Biochemist: The target is a bacterial acyl-CoA dehydrogenase, with this sequence: MNFTYSEDQLTYRDTVAALLSCEVTADSIRARWTSAQGIDANLTQQLADMGLNALLVPESCGGLGLSELDFILLAQECGRVALPEPLVENAMAATAMLSEVASSDLAAANQCQDTLKQIATGNASVACGHWINPYVNMADTSHWLLLPHGDEVHLVSTQTVDLIAQRSSDPSRRISKVNWQPSRGTKIAGGQQGAELWRSALNRGALGVAAQLIGLAESILRRAVVFTTDREQFGRPVGANQAVKHLLADCAVSLEFAKPVIARAAYAVANSPTRADWAVSHAKVAASYAALLTVRHGMQVHGAMGYTWECDLQIWMKRCWAIDKTWGDVGFHKNRIHEWLLNPNALMGAEHTFDKSGSPSDESNSQQGAG

The starting minibinder is: MVYIVFHYDSDDDSLSAEFLFPGDEEYEIAKDFKERNPDGKKILKDFLKNGKSIIGDENTFTVVVDFDDLFENS

Structural biologist: The structures and binding effects here are all predictions, presumably sensible guesses but not measurements.

Biochemist: What happens with Ile4→Val/Phe19→Asp/Asp24→Glu in the binder?

Structural biologist: That candidate is expected to be a much weaker binder than the start, and has no reliable pose. Originally, Phe19 on the binder's second strand rests against the target's helical residues Val225, Leu248, Ala249 and Ala252. Binder Ile4 grazes target Ala252, and binder Asp24 forms a salt bridge with target Lys245. Burying a carboxylate in that nonpolar patch is probably costly, though the swaps aren't separated.

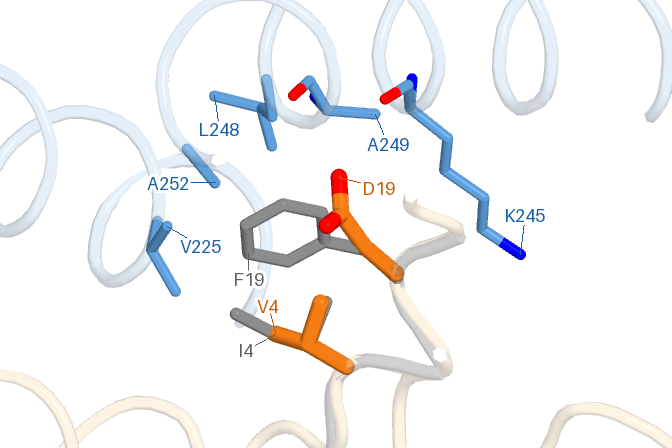
Phe19→Asp/Ile4→Val is laid onto the earlier pose, with old side chains gray, new ones orange and target residues, including Val225, Leu248 and Ala252, blue. Dashes in these pictures mark polar contacts in a single prediction; the text counts only contacts that most of the models share.

Biochemist: How about Leu15→Ile/Phe19→Tyr/Leu48→His?

Structural biologist: A much weaker binder is expected, with no dependable placement. Leu15 on the binder's second strand and Leu48 on its second helix both lean on target Phe257, and altered branching or a polar ring may fit poorly there. Tyrosine keeps the ring at binder position 19, but its hydroxyl may lack a partner.

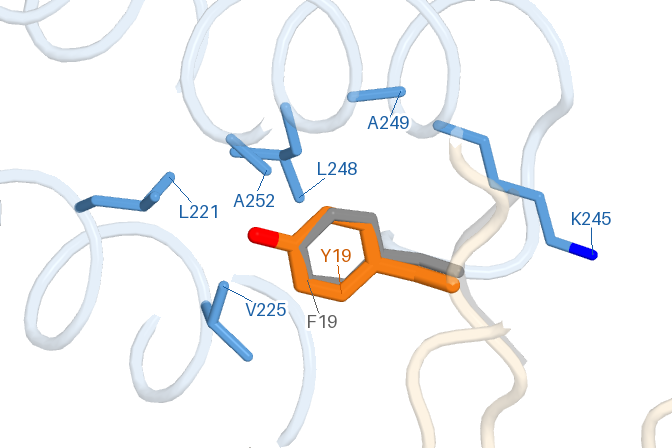
Phe19→Tyr is shown with target Val225, Leu248, Ala249 and Ala252.

Biochemist: And Val2→Arg/Phe19→Gln/Leu48→Arg?

Structural biologist: This one is expected to be a weaker binder, so the start remains the incumbent. Binder Val2 and Phe19 share target Val225, while binder Leu48 lies against target Glu256 and Phe257. The candidate's pose is uncertain, plausibly because polar and charged groups resist leaving water to cover these surfaces.

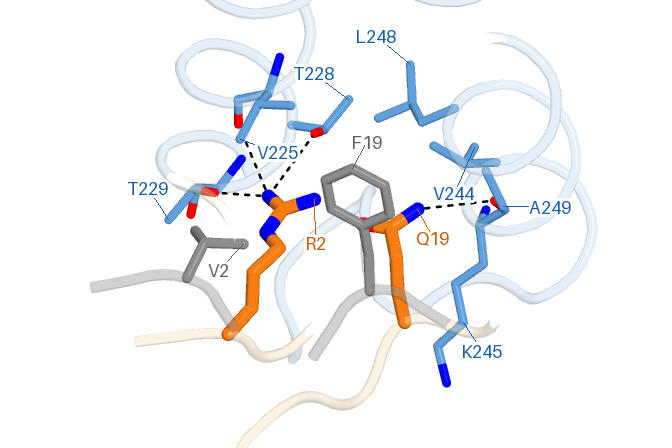
Phe19→Gln/Val2→Arg appears beside target Val225, Thr228, Leu248 and Ala249.

Biochemist: What does His7→Arg/Lys49→Arg/Phe71→Leu/Asn73→Met do?

Structural biologist: It is expected to be a stronger binder and becomes the incumbent. On the binder's third helix, Leu71 keeps the contact with target Glu218 and the backbone hydrogen bond to target Arg80, while trading target Leu221 for Arg222. In the binder's tail, Met73 also settles against Arg222, whereas the asparagine only brushed target Arg13. Covering the hydrocarbon stem of Arg222 may help.

However, binder Arg49 loses the lysine's hydrogen bonds to target Phe3 and Arg264, and binder position 7 has no lasting contact either way. No single swap can take the credit.

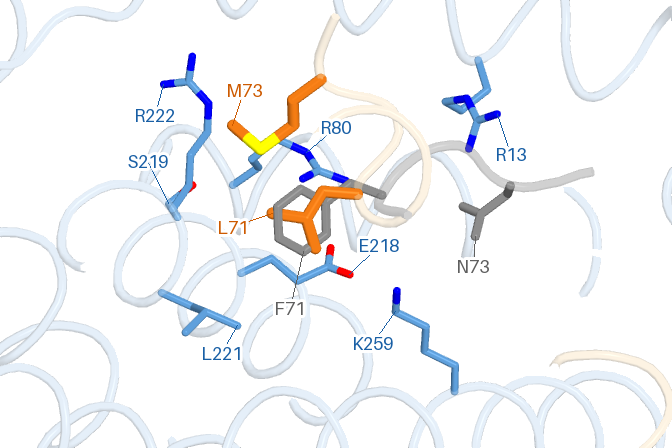
Phe71→Leu/Asn73→Met is drawn with target Arg13, Arg80, Glu218, Leu221 and Arg222.

Biochemist: What about Ser53→Ala/Met73→Asn?

Structural biologist: It is expected to bind about equally well, and the incumbent stays. Binder loop position 53 has no steady partner with either side chain. Binder Asn73 gives up target Arg222 for a light touch on Leu10 and Arg13, which suggests that the methionine's contact is dispensable.

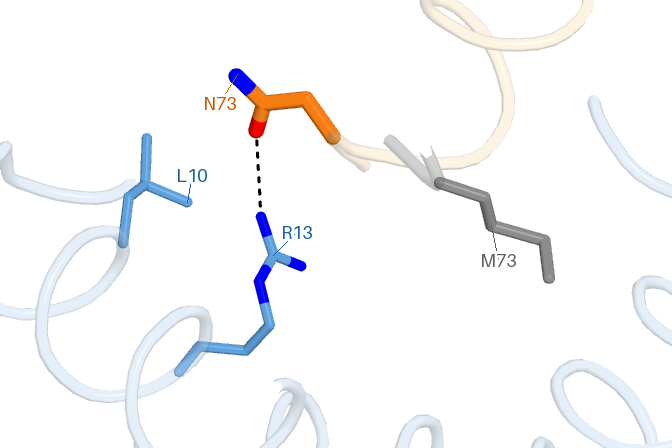
Met73→Asn is shown near target Leu10 and Arg13, with the old binder laid onto the new pose.

Biochemist: How does Ala17→Val/Phe19→Met/Leu20→Glu/Phe21→Val fare?

Structural biologist: The expectation is a far weaker binder, without a trustworthy pose. In the incumbent, Ala17 sits against target Ala249, Leu20 skims target Lys245, and the loop residue Phe21 covers target Thr228, Thr229 and Lys245. Valine may crowd position 17, while losing the rings at 19 and 21 probably removes broad packing surfaces.

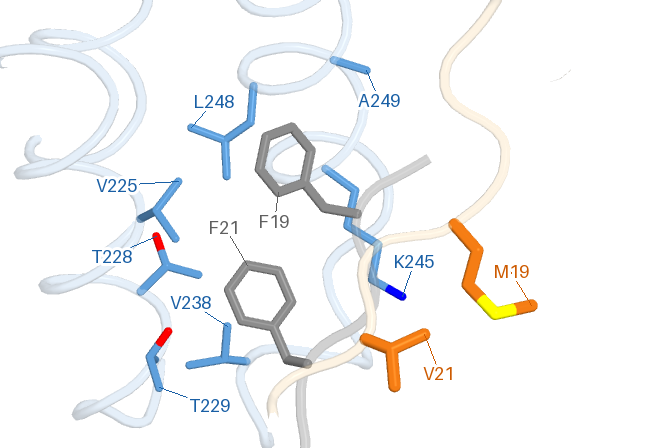
Phe19→Met/Phe21→Val is overlaid on the earlier pose beside target Val225, Thr228, Thr229, Lys245 and Leu248.

Biochemist: And Phe6→Ala/Glu72→Gln?

Structural biologist: That is expected to be a much weaker binder. Binder Glu72 had a salt bridge to target Arg13, and binder Phe6 lightly touched target Val253 and Glu256. Neither replacement holds a contact, and the pose shifts. Binder Ala17 and Glu18 pick up target His246, with Glu18 also meeting Lys245, but binder Leu15, Ala17 and Phe19 lose target Phe257, Ala249 and Ala252, respectively. Phe6 may brace the binding face from the first strand, although the lost charge could also matter.

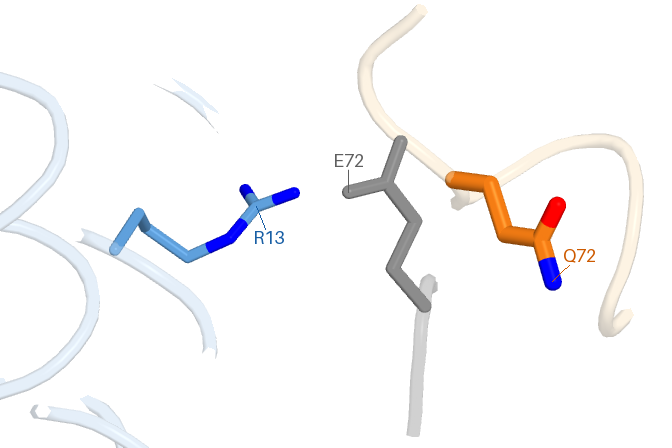
Glu72→Gln is drawn with target Arg13.

Biochemist: What comes of Asp68→Glu/Met73→Asn?

Structural biologist: A stronger binder is expected, and both swaps carry forward. Glu68, on the binder's third helix, keeps the salt bridge to target Arg222 and now also nestles against that residue, perhaps thanks to its extra methylene. Binder Asn73 leaves Arg222 and just reaches target Arg13. The earlier candidate containing Met73→Asn changed little, which points toward Glu68 without isolating it.

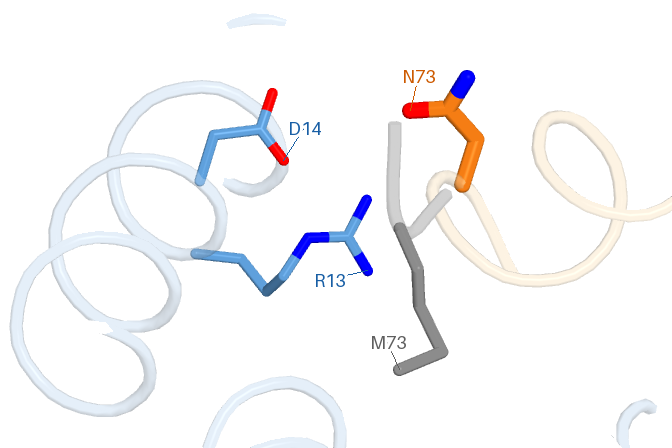
Met73→Asn appears near target Arg13 and Asp14, with the old binder laid onto the new pose.

Biochemist: What about Phe21→Gly/Phe67→Leu/Leu71→Asp/Glu72→Asp?

Structural biologist: This candidate is expected to be a far weaker binder, and its placement is unresolved. Glycine removes the binder's Phe21 ring, and leucine shrinks binder Phe67, which spans target Leu221, Arg222 and Val225. Binder Asp71 would put a negative charge beside target Glu218, probably inviting repulsion. Glu72 has no stable contact to lose in this incumbent.

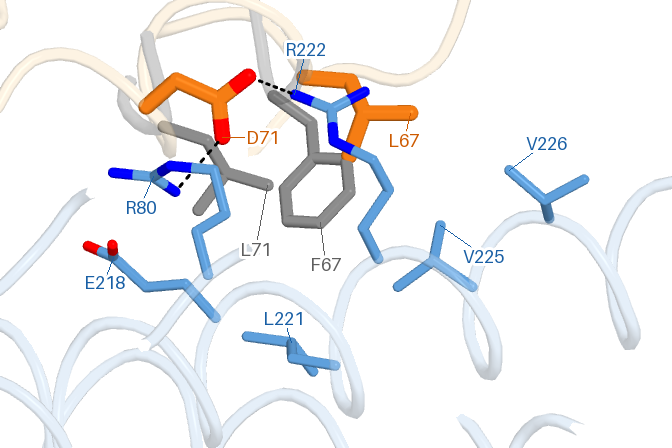
Leu71→Asp/Phe67→Leu is shown with target Arg80, Glu218, Leu221, Arg222 and Val225.

Biochemist: And Phe19→Met/Phe67→Leu/Leu70→Thr?

Structural biologist: It is expected to be a much weaker binder, with no convincing pose. Binder Phe19 and Phe67 both meet target Val225, and binder Leu70 lies along target Glu256. Methionine and leucine are still hydrophobic, so ring size and shape may matter. Threonine, a poorer helix former, could also unsettle the binder's third helix.

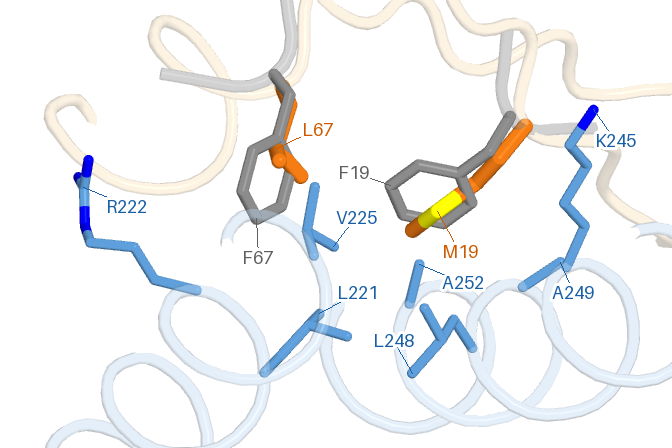
Phe19→Met/Phe67→Leu appears with target Leu221, Arg222, Val225, Leu248 and Ala252.

Biochemist: What happens with Ile4→Val/Ile54→Thr/Ser74→Asn?

Structural biologist: This is expected to be a stronger binder, and it takes over as incumbent. The contacts don't explain why. Binder Val4 loses a faint touch on target Ala252, and binder position 54 has no persistent partner before or after. At the binder's end, Asn74 exchanges serine's hydrogen bond and packing with target Lys259 for glancing contact with target Tyr5 and Leu10.

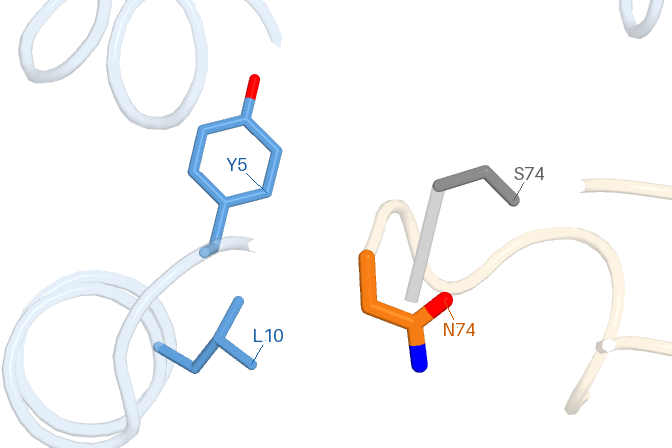
Ser74→Asn is shown near target Tyr5 and Leu10, with the old binder laid onto the new pose.

Biochemist: How about Phe21→Lys/Glu68→Asp?

Structural biologist: A far weaker binder is expected, lacking a reliable pose. The incumbent's Phe21 fits among target Thr228, Thr229, Glu232, Lys245 and Leu248. Lysine might pair with Glu232, but it has no flat face and would approach the positive Lys245. Shortening binder Glu68 may cost packing on target Arg222, yet earlier incumbents dock with Asp68, so Lys21 is the likelier cause.

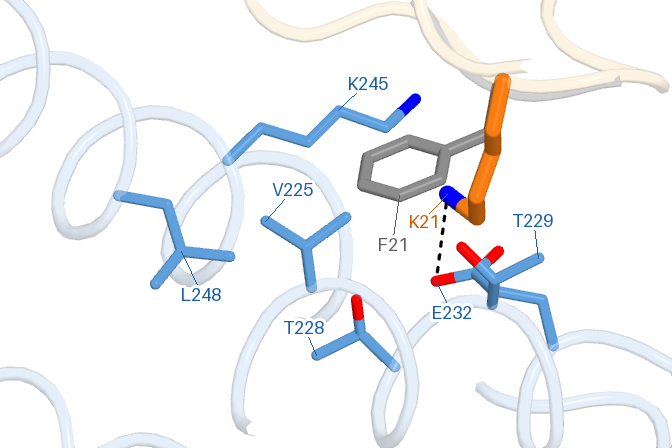
Phe21→Lys is drawn among target Thr228, Thr229, Glu232, Lys245 and Leu248.

Biochemist: And Leu15→Tyr/Glu68→Ile/Leu70→Ile/Leu71→Ser?

Structural biologist: That is expected to be a much weaker binder, and it can't be placed with confidence. Binder Ile68 cannot form the salt bridge to target Arg222, and binder Ser71 offers little to cover target Glu218 and Arg222. The swaps at 15 and 70 may also disturb the leucines' fit against target Phe257 and Glu256, respectively.

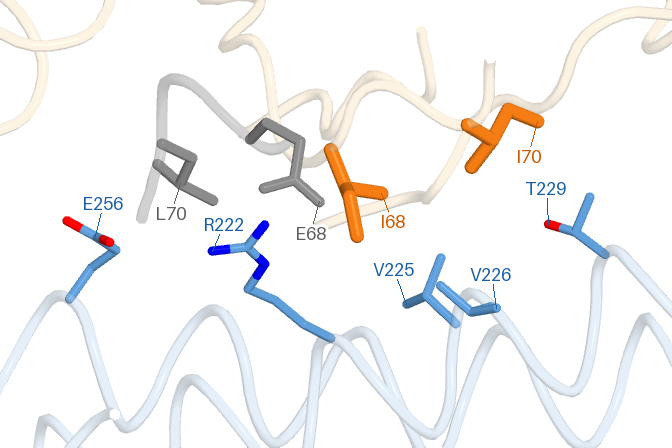
Glu68→Ile/Leu70→Ile is shown with target Arg222, Val225 and Glu256.

Biochemist: What does Phe21→Lys/Leu48→Phe/Leu71→Asp/Asn73→Asp do?

Structural biologist: It is expected to be a far weaker binder, with no settled pose. Charges replace the binder's Phe21 and Leu71, probably close to like charges on target Lys245 and Glu218. Binder Phe48 may crowd target Glu256 and Phe257. The incumbent's Asn73 hydrogen-bonds to target Gln76 and has a backbone hydrogen bond with target Arg13, an arrangement that aspartate could upset.

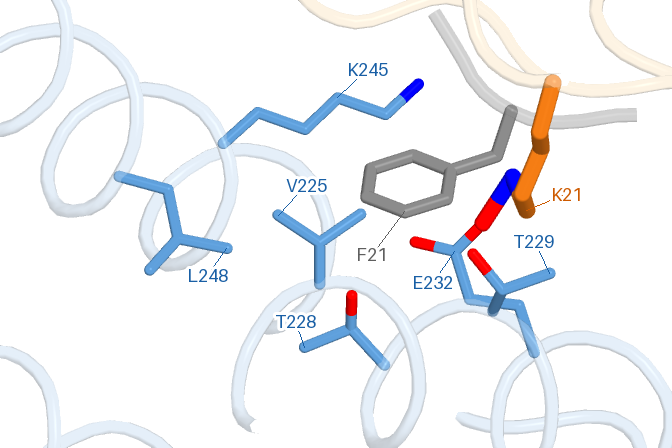
Phe21→Lys appears beside target Val225, Thr228, Glu232 and Lys245.

Biochemist: Which design comes out best overall?

Structural biologist: The incumbent carrying Ile4→Val/His7→Arg/Lys49→Arg/Ile54→Thr/Asp68→Glu/Phe71→Leu/Ser74→Asn. It is expected to be a much stronger binder than the start, and its interface is confidently predicted. Its sequence is: MVYVVFRYDSDDDSLSAEFLFPGDEEYEIAKDFKERNPDGKKILKDFLRNGKSTIGDENTFTVVVDFEDLLENN

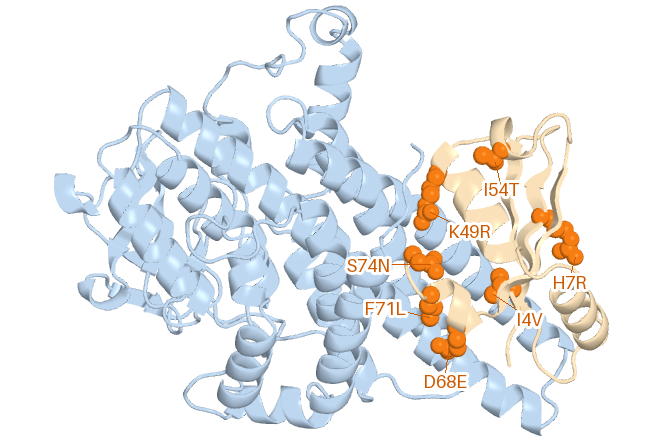
The whole final complex shows the target in pale blue and the binder in pale orange, with side chains that differ from the start as orange spheres.

Biochemist: So what does this target want from a binder?

Structural biologist: The predictions favor a hydrophobic face laid across the target's helices. That means phenylalanines at binder positions 19, 21 and 67, covering the surface around target Val225 and Leu248, a small Ala17 opposite target Ala249, and leucines at 15, 48 and 70 around target Glu256 and Phe257. At target Arg222, they favor charge pairing together with packing, supplied by binder Glu68 and Leu71. Binder Asp24 and Lys45 keep salt bridges to target Lys245 and Glu256, while the tail at 73 and 74 tolerates some variety.

They disfavor candidates that shrink those rings or binder Phe6, or that put polar or charged side chains at binder positions 19, 21 or 71. Since the swaps all come in groups, each preference for a single position remains an inference.